The target is a DZANK-type domain-containing protein from Deinococcus, and its sequence, possibly one domain of the whole, is: MEHRTEEPVYRTPLRYRLCPKCARAVPISSPEHYCINDGSWLLEACPLCSAPIFSPYACYCASCGEALRAPDRQEDAMNSG
The starting binder is an antibody Fv, with heavy chain (H:) and light chain (L:) each numbered sequentially: VH: QVQLQESGAEVMKPGASVKISCKATGYSITDSSMEWMKQRPGGGLEYIGEITPGYDTTYYNEKFKGKATFTADTSSNTAYMQLSSLTSEDSAVYYCARPYDGGFYWGQGTTLTVSS VL: DIELTQSPATLSVTPGDSVSLSCRASQSIWFLLHWYQQKSHEPPRLLIKYFRKLDSGIPSRFSGSGSGTDFTLSINSVETEDFGMYFCGQLYNRPITFGGGTKLEIK

Predicted starting complex, target first:
């Protein structure tokens, strides 16, 4: 999904928050800090190296390669919420 | 600069209600959730819940359902927490907080003392 | 709710000592464990995010380690400014929960 801004000038790319469980993404400008699907805290950046997330589809940090998902936790997230 | 200014200390009698305000400057409260925390004497922190004014949604920790009620006034950029049916166990410092990447921008805290 | 158990409750040390503070989660929280410092009459301050990443401006004598359920905050050569309360917090599932804290005090 492409994200567009109201100011199409030469600026930094839009940043996203990303759910580490279901991969739902929102723009960094969203007021949400929890995923509406599972109540997980949304990642604002790579938890290992702090690189911003520039793609709503990212599975891995583009800078250091750390996974942006906790795939072994999807079942636990649904049951522990 | 994100800054959260809470209302002043309160001394209340059991059974009363109190409304704590949290005025934000440096951002619009519609741009983030606002978290509320309780800290009793002796240091323990408890999460009360959150309001997301931009989506007009709330979440309450089960322990505080019926005790706490969140509202917001976007025209004054202020969030509120009302605590009802006060008891001595409600005596604590209450913080509003705006989350960011693992951390929070905290209000200065509102001390509530409930005594007979 | 995810319980966080901190130990010890109190550490009495002399400046220059090295210490370790423990935080254990009741279930795995991946690595979404954060450490906070709180001095008297102040709100908490973020020290370490994501179990081991120092927040901006935090001295390198602080470090974090651990995995899944068992996490450690280490302070190498405690300085007088380090005395106060230390909390762990999990931002993995809501409700957010915090440990009971460890008080670091001068011996």
């Amino acid at each position: 999904m492409e994200h567009r801004t109201e100011e199409p000038v030469y600026r930094t790319p839009l940043r996203y928050r990303l759910c580490p469980k279901c991969a739902r993404a929102v723009p960094i400008s969203s007021p949400e800090h929890y995923c509406i699907n599972d109540g997980s805290w949304l990642l604002e950046a790579c938890p290992l190296c702090s690189a911003p997330i520039f793609s709503p589809y990212a599975c891995y940090c583009a800078s250091c390669g750390e996974a942006l998902r906790a795939p072994d936790r999807q079942e636990d997230a649904m049951n522990s919420g | 600069q994100v800054q959260l200014q809470e209302s002043g200390a309160e001394v209340m009698k059991p059974g009363a209600s109190v409304k704590i305000s949290c005025k934000a400057t440096g951002y619009s409260i519609t741009d983030s959730s606002m978290e509320w925390m309780k800290q009793r004497p002796g240091g323990g922190l408890e999460y009360i819940g959150e309001i997301t004014p931009g989506y007009d949604t709330t979440y309450y920790n089960e322990k505080f359902k019926g005790k706490a009620t969140f509202t917001a006034d976007t025209s004054s950029n202020t969030a509120y927490m009302q605590l009802s049916s006060l008891t001595s166990e409600d005596s604590a410092v209450y913080y509003c907080a705006r989350p960011y990447d693992g951390g929070f921008y905290w209000g200065q805290g509102t001390t509530l003392t409930v005594s007979s | 709710d995810i319980e966080l158990t901190q130990s010890p409750a109190t550490l009495s040390v002399t400046p220059g000592d090295s210490v370790s503070l423990s935080c254990r989660a009741s279930q795995s929280i991946w690595f979404l464990l954060h450490w906070y410092q709180q001095k008297s009459h102040e709100p908490p301050r973020l020290l370490i995010k994501y179990f081991r990443k120092l927040d901006s401006g935090i001295p390198s004598r602080f470090s974090g380690s651990g995995s899944g359920t068992d996490f450690t905050l280490s302070i190498n050569s405690v300085e007088t400014e380090d005395f106060g309360m230390y909390f762990c917090g999990q931002l993995y599932n809501r409700p957010i929960t915090f440990g009971g804290g460890t008080k670091l005090e001068i011996k």
The structures and outcomes described here are all computed, a prediction model's opinion of the interface and not a laboratory measurement.

The first round makes one substitution in CDR-L3, L:Asn93→Gln. Assessed on its own, it gives a binder predicted to perform much like the template, so the template stays as it is. In the template, L:Asn93 hydrogen-bonds to the target's Lys21, and L:Gln93 does the same. Both side chains end in an uncharged amide, and glutamine is only slightly longer, which probably explains why so little changes. Elsewhere, L:Ile96 loses its packing against the target's Trp41, with no clear predicted cost.

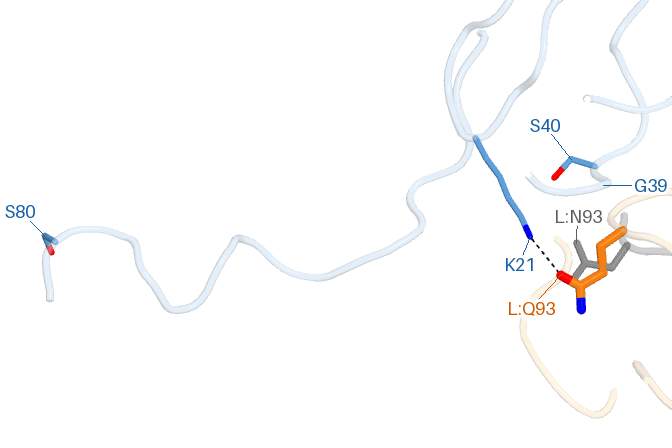
Close-up of L:Asn93→Gln, with the old side chain in gray, the new one in orange and target residues including Lys21, Gly39 and Ser40 in blue. Here and below, any dashes link polar atoms that lie close in one sampled model; the text goes by what most predictions agree on, which may be fewer bonds.

The next round combines three substitutions: H:Ser32→Gly in CDR-H1, L:Tyr50→Leu in CDR-L2 and L:Tyr92→Glu in CDR-L3. The effect of the set on binding is predicted to be strongly negative, and the template is kept. Before the change, H:Ser32 hydrogen-bonds to the target's His33, L:Tyr50 packs against Pro47, and L:Tyr92 lies against Lys21. Afterwards the model cannot settle on a way to dock the binder, so there are no new contacts to compare. The set removes a hydroxyl group and two aromatic rings from the interface, a plausible source of the loss. A glutamate near Lys21 might look attractive on charge alone, but it does not rescue this combination. Which substitution does the most damage cannot be told.

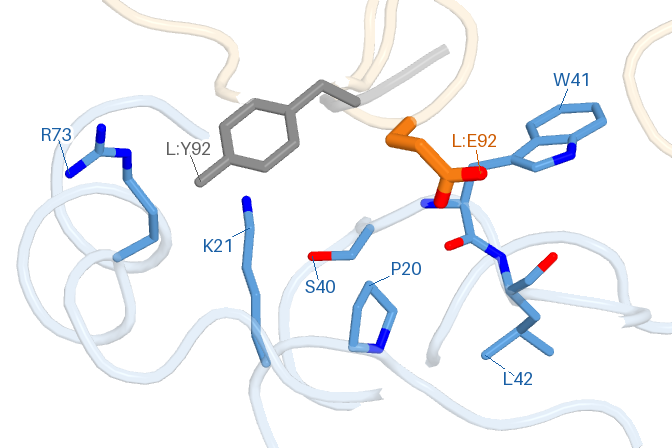
Close-up of L:Tyr92→Glu, with the variant laid onto the earlier design's pose, near target residues Lys21, Ser40 and Trp41.

Now a single substitution in CDR-L1, L:Phe31→Tyr. The change is predicted to be about neutral for binding, and the template does not move. L:Phe31 packs against the target's Pro47 and Glu66. L:Tyr31 keeps both contacts, and its side chain adds a hydrogen bond to the backbone of Ala67. Nearby, L:Arg52 gains a salt bridge with Glu66, while L:Lys53 gains packing on Leu48 and a hydrogen bond to that residue's backbone. Tyrosine keeps the aromatic ring, which probably explains why the position tolerates it. Why the added polar contacts bring no predicted gain is not evident from the structure.

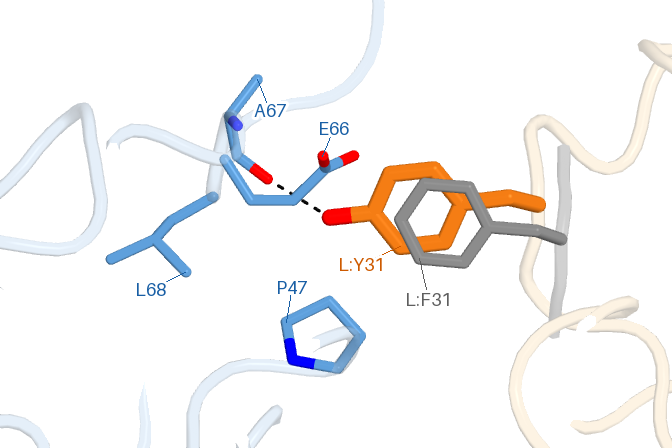
Close-up of L:Phe31→Tyr, with target residues Pro47, Glu66, Ala67 and Leu68.

The following round tries L:Lys49→Arg, in the framework right beside CDR-L2; binding to the target holds about steady, per model. The template is unchanged. L:Lys49 makes only slight contact with the target's Ser50, and L:Arg49 makes no lasting contact at all. The positive charge is preserved, and the position sits at the edge of the interface, so a small effect is what one would expect.

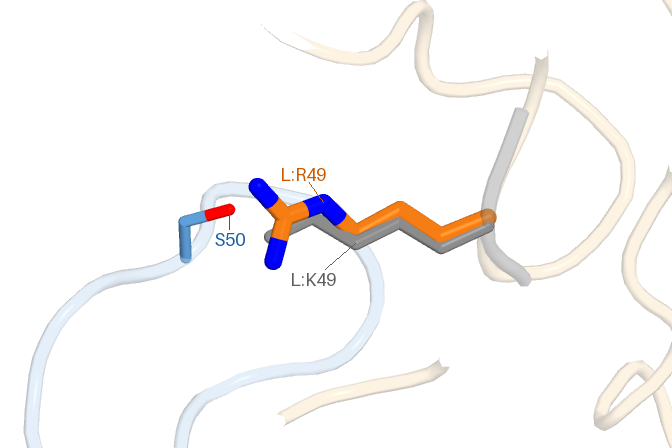
Close-up of L:Lys49→Arg, with the target's Ser50.

Two CDR-H2 substitutions come together next. Computed for H:Thr52→Arg with H:Tyr55→Gly: much weaker binding to the target, so neither is carried forward. In the template, H:Thr52 packs on the target's Pro31. H:Tyr55 covers Pro31 and Glu32, and also hydrogen-bonds to Ser30 and Glu32. With both replaced, the model finds no convincing placement. Glycine has no side chain with which to replace tyrosine's ring and hydroxyl, which likely contributes. The arginine may matter too, and this pair cannot separate them.

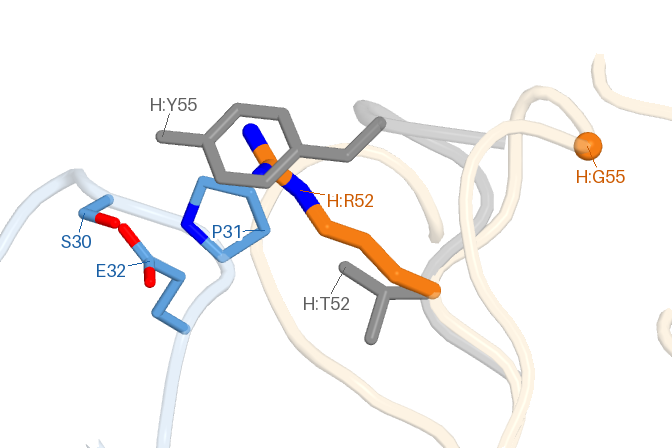
Close-up of H:Tyr55→Gly and H:Thr52→Arg, with the variant laid onto the earlier design's pose, near target residues Ser30, Pro31 and Glu32.

The next pair joins H:Asp101→Ser in CDR-H3 with L:Asn93→Ser in CDR-L3. Assessed together, they give a binder predicted to outperform the template, and both become part of it. H:Ser101 retains the earlier contacts with the target's Glu44: packing, and a hydrogen bond made by the binder's backbone. L:Ser93 gives up the hydrogen bond to Lys21 and only brushes Lys21, Asp38, Gly39 and Ser40. Other residues shift as well. H:Glu35 now packs on and hydrogen-bonds to Tyr34, and L:Phe31 reaches Leu43, though L:Ile96 loses Trp41. One plausible reason for the gain is that serine removes a negative charge sitting beside the target's own negative Glu44. Since the two substitutions arrive together, neither can claim the improvement.

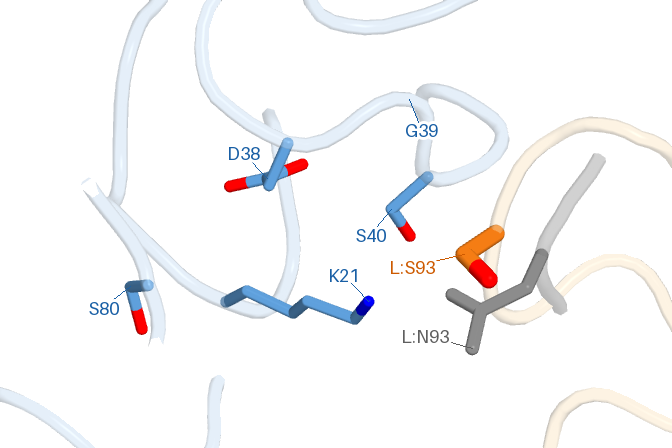
Close-up of L:Asn93→Ser, with target residues including Lys21, Asp38, Gly39 and Ser40.

Three light-chain substitutions follow: L:Leu32→Pro in CDR-L1, with L:Leu91→Phe and L:Arg94→Ile in CDR-L3. Their combined effect on binding is predicted to be strongly negative, and the template stands. Beforehand, L:Leu32 packs on the target's Pro20. L:Leu91 packs on Trp41 and pairs with it backbone to backbone. L:Arg94 lies against Tyr34 and Gly39, and also shares a backbone-to-backbone hydrogen bond with Gly39. None of these contacts can be traced in the variant, because its docking is unresolved. The set alters side-chain size at closely packed positions and removes a positive charge, any of which could disturb the fit. No single culprit emerges.

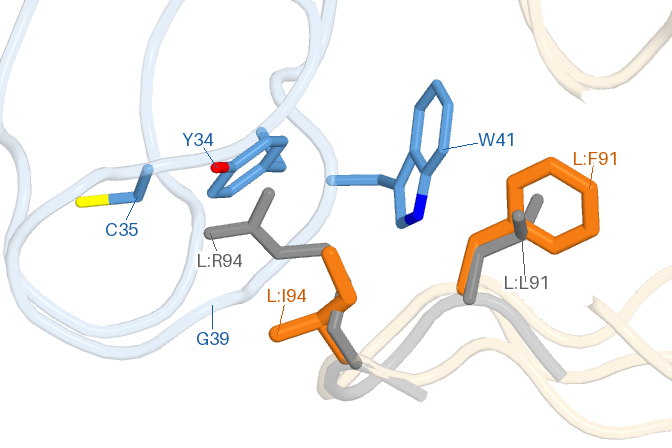
Close-up of L:Arg94→Ile and L:Leu91→Phe, with target residues including Tyr34, Gly39 and Trp41.

Attention returns to CDR-H2 with H:Thr52→Ile, alone this time. The change is predicted to help binding, and isoleucine enters the template. H:Thr52 packs on the target's Pro31; H:Ile52 packs on both Pro31 and Glu32. Isoleucine is larger and less polar than threonine, so it probably covers the proline better. The gain comes despite losses elsewhere: H:Ser32 drops its hydrogen bond to His33, and H:Glu35 drops its contacts with Tyr34. On the light chain, L:Trp30 adds packing on Leu68 and Pro71. As a lone substitution, this one can be credited with the predicted improvement.

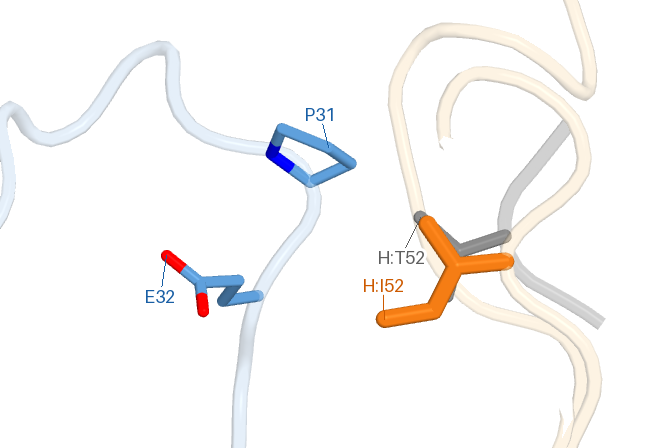
Close-up of H:Thr52→Ile, with target residues Pro31 and Glu32.

The next round tries H:Gly103→Asn in CDR-H3; binding to the target rises, per model, and asparagine joins the template. The direct contacts offer little explanation. Both the old glycine and the new asparagine make only marginal contact with the target's Trp41. The one recorded gain is at a distance, where H:Glu35 again packs on Tyr34. The improvement belongs to this substitution, since nothing else changes, but its cause remains open.

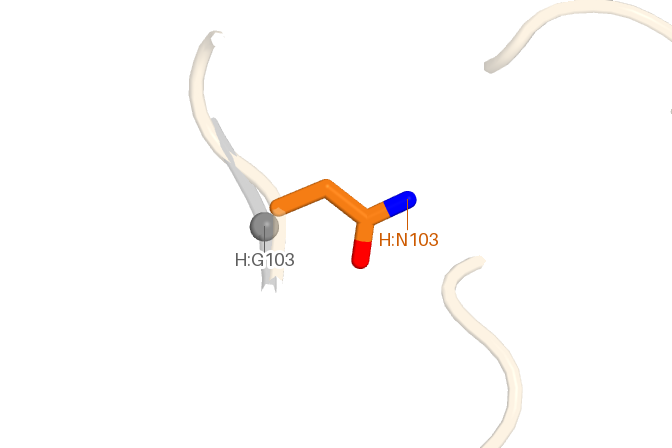
Close-up of H:Gly103→Asn, where no target residue is close enough to be drawn.

A set of three comes next: H:Ser32→Thr and H:Glu35→Gln in CDR-H1, plus L:Tyr50→Arg in CDR-L2. Computed for the set: much weaker binding to the target. The template is retained. In it, H:Ser32 lightly touches the target's Pro31 and His33, and H:Glu35 packs on Tyr34. L:Tyr50 is far more engaged, packing on Trp41, Leu43 and Pro47 and hydrogen-bonding to Trp41. The variant's docking is not confidently predicted. A likely contributor is the exchange of an aromatic ring for a flexible, charged arginine against a mostly nonpolar patch, though the two heavy-chain substitutions could also play a part.

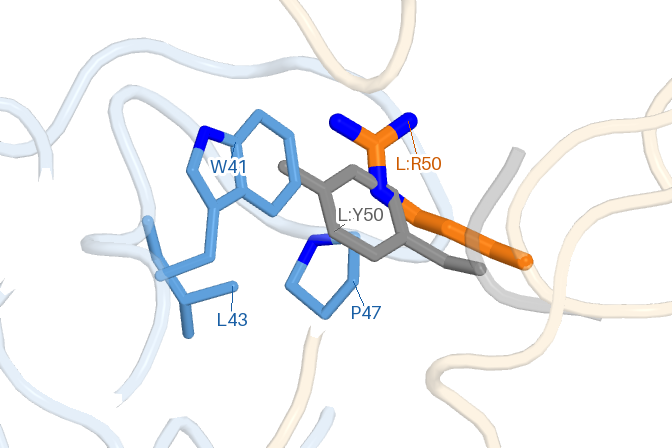
Close-up of L:Tyr50→Arg, with target residues Trp41, Leu43 and Pro47.

Another three-part round takes H:Glu50→Gly and H:Tyr55→Leu in CDR-H2 with L:Phe31→Trp in CDR-L1. Assessed as a set, they yield a binder predicted to fall far short of the template, which remains in place. Here the new contacts can be read. H:Gly50 loses the packing that H:Glu50 has on the target's Tyr34, as expected for a residue without a side chain. H:Leu55 still packs on Pro31 but no longer on Glu32. L:Trp31 keeps Leu43 and Pro47, so its own contacts do not account for the drop. Three hydrogen bonds also vanish elsewhere: L:Tyr50 to Trp41, the backbone of L:Tyr92 to Lys21, and the backbone pairing of L:Arg94 with Gly39. The loss is spread across the interface, and its origin cannot be assigned.

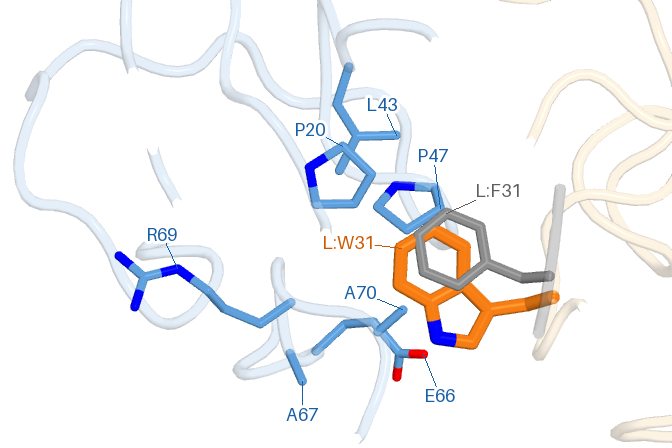
Close-up of L:Phe31→Trp, with target residues including Pro20, Leu43, Pro47 and Glu66.

One substitution follows in CDR-L3, L:Ser93→Asp. Its effect on binding is predicted to be negative, so serine stays in the template. L:Ser93 only grazes the target's Lys21, Asp38, Gly39 and Ser40, whereas L:Asp93 forms a salt bridge with Lys21. That sounds like progress, yet the predicted result is worse. The target's Asp38 is close by, and repulsion between two negative charges may outweigh the new attraction. L:Leu32 also loses its packing on Pro20.

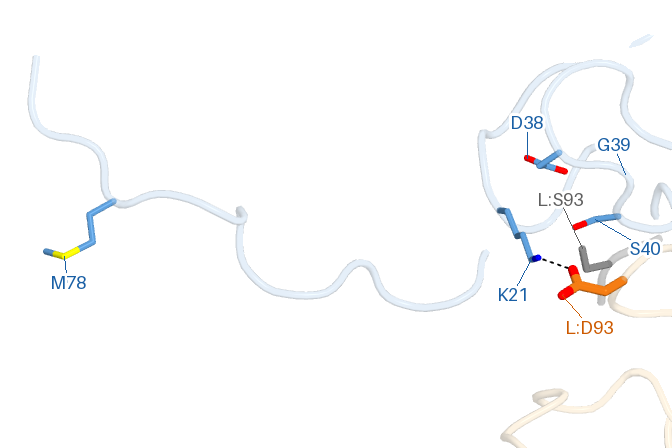
Close-up of L:Ser93→Asp, with target residues including Lys21, Asp38, Gly39 and Ser40.

Next is H:Tyr100→Arg, in CDR-H3. The change is predicted to be about neutral for binding, and tyrosine stays. Both side chains make only slight contact with the target's Glu44. The opposite charges of arginine and glutamate might suggest an attraction, but no salt bridge appears, consistent with a position at the fringe of the interface.

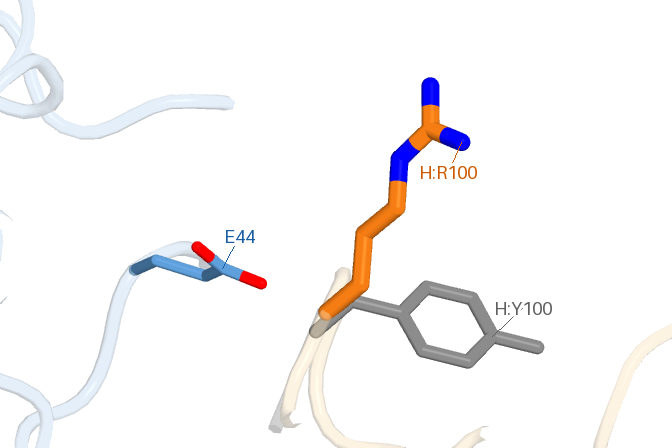
Close-up of H:Tyr100→Arg, with the target's Glu44.

The next round tries H:Tyr55→Gln in CDR-H2 together with L:Tyr50→Arg in CDR-L2; binding to the target drops sharply, per model. The template is left alone. H:Tyr55 packs on the target's Pro31 and Glu32, while L:Tyr50 packs on Trp41, Leu43 and Pro47 and hydrogen-bonds to Trp41. No dependable docked arrangement is predicted for the variant. Both substitutions replace an aromatic ring with a polar, non-aromatic chain, a probable reason for the loss, but their shares cannot be divided.

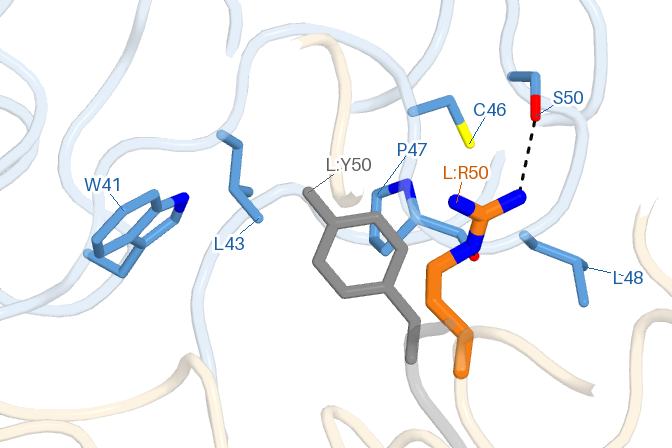
Close-up of L:Tyr50→Arg, with target residues including Trp41, Leu43, Pro47 and Leu48.

Then H:Pro99→Thr in CDR-H3 is paired with L:Lys53→Tyr in CDR-L2. Computed for the pair: much weaker binding to the target, and neither is kept. H:Pro99 packs on the target's His33 and Trp41, and the side chain of L:Lys53 hydrogen-bonds to the backbone of Leu48. The variant's interface is left undefined by the model. Threonine is more polar than proline and may suit Trp41 less well, but the loss of lysine could matter just as much.

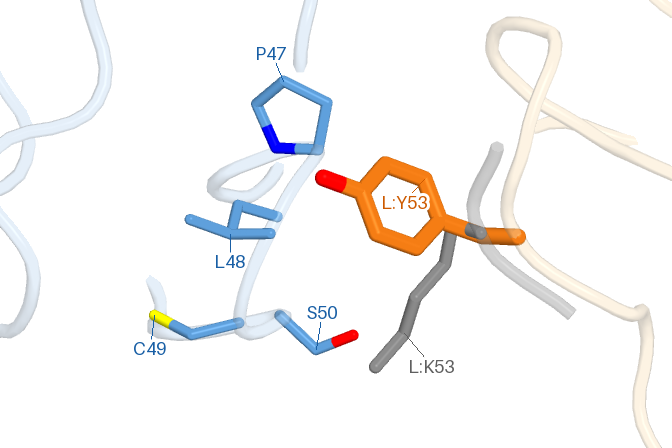
Close-up of L:Lys53→Tyr, with target residues Pro47, Leu48, Cys49 and Ser50.

The following round combines H:Ser33→Gly in CDR-H1, H:Tyr100→Arg in CDR-H3 and L:Trp30→Ile in CDR-L1. Assessed together, they give a binder predicted to outperform the template, and all three are adopted. H:Gly33 loses the serine's hydrogen bond to the target's His33 but keeps the backbone-to-backbone bond with Pro31. H:Arg100 now lightly touches His33 instead of Glu44. L:Trp30 spreads over Pro20, Ala67, Leu68, Arg69, Ala70 and Pro71, while the smaller L:Ile30 keeps only Pro20 and Ala70. In return, L:Phe31 gains Pro20 and L:Leu32 gains Trp41, perhaps because a smaller neighbor leaves them more room. The backbone hydrogen bond from L:Tyr92 to Lys21 and the packing of L:Ile96 on Tyr34 are lost. H:Tyr100→Arg is about neutral alone on this same template, so the gain probably rests on the other two or on the combination.

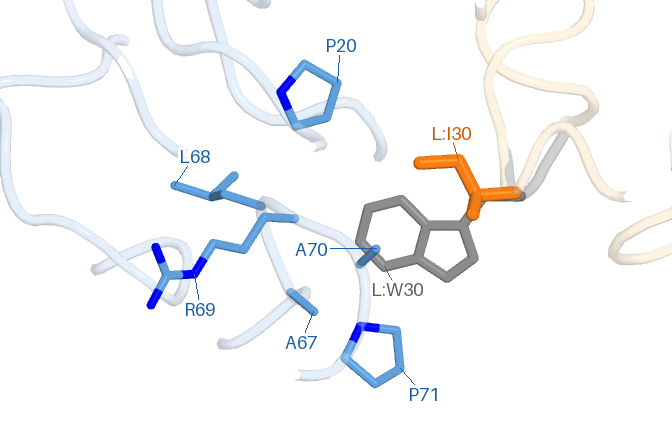
Close-up of L:Trp30→Ile, with target residues including Pro20, Leu68, Ala70 and Pro71.

One more set brings H:Tyr55→Val in CDR-H2, L:Tyr50→Ser in CDR-L2 and L:Ser93→Leu in CDR-L3. Its effect on binding is predicted to be strongly negative, and the template is retained. The two tyrosines hold the same places as before, H:Tyr55 on the target's Pro31 and Glu32, L:Tyr50 on Trp41, Leu43 and Pro47. L:Ser93 merely skims Asp38 and Gly39. Once again the model gives no reliable docking. Valine and serine are both much smaller than tyrosine and lack its ring, so lost coverage is a reasonable inference, with the contribution of L:Leu93 unknown.

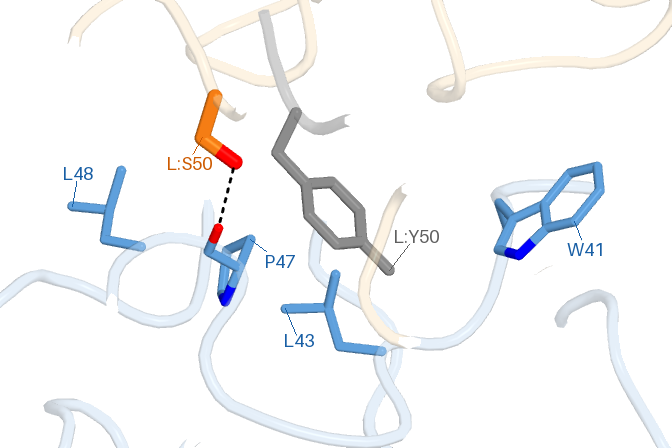
Close-up of L:Tyr50→Ser, with target residues Trp41, Leu43, Pro47 and Leu48.

The overall best is therefore the template that includes H:Gly33, H:Arg100 and L:Ile30, along with the earlier H:Ile52, H:Ser101, H:Asn103 and L:Ser93. It is predicted to be far better than the starting binder, with a confidently modelled interface: VH: QVQLQESGAEVMKPGASVKISCKATGYSITDSGMEWMKQRPGGGLEYIGEIIPGYDTTYYNEKFKGKATFTADTSSNTAYMQLSSLTSEDSAVYYCARPRSGNFYWGQGTTLTVSS VL: DIELTQSPATLSVTPGDSVSLSCRASQSIIFLLHWYQQKSHEPPRLLIKYFRKLDSGIPSRFSGSGSGTDFTLSINSVETEDFGMYFCGQLYSRPITFGGGTKLEIK

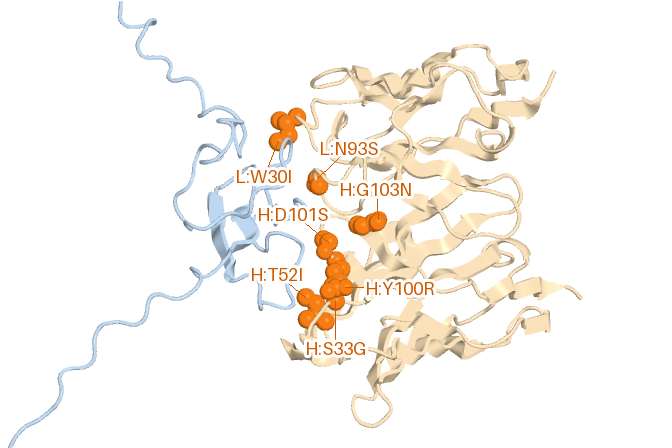
The whole final complex, with the target in pale blue, the binder in pale orange and the side chains that differ from the start as orange spheres.

What the predictions favor for this target is a broad, mostly nonpolar and aromatic surface, held in register by backbone hydrogen bonds. Tyrosine looks valuable at H:55, over the target's Pro31 and Glu32, and at L:50, against Trp41, Leu43 and Pro47. Every replacement tried at either position belongs to a strongly losing set, though never alone, so the evidence is consistent but not isolated. H:52 favors a nonpolar side chain against Pro31, and isoleucine there is the clearest explained gain. An aromatic residue suits L:31, where tyrosine does as well as phenylalanine. At L:30, isoleucine is compatible with a better binder despite touching less of the target than tryptophan.

Polar positions need more care. H:Glu35 and H:Glu50 both contact Tyr34 and are best kept, since their replacements appear only in losing sets. L:93 suits a small or neutral polar residue, while aspartate is predicted to hurt even as it gains a salt bridge with Lys21. At H:101, serine is the safer choice beside Glu44, though its benefit is seen only in a pair. H:Pro99, L:Leu91, L:Arg94 and L:Lys53 also deserve to be left alone until each is tested singly. The pattern to avoid is trading aromatic coverage for small, charged or flexible side chains, or judging a substitution by one new polar contact while ignoring the charges around it.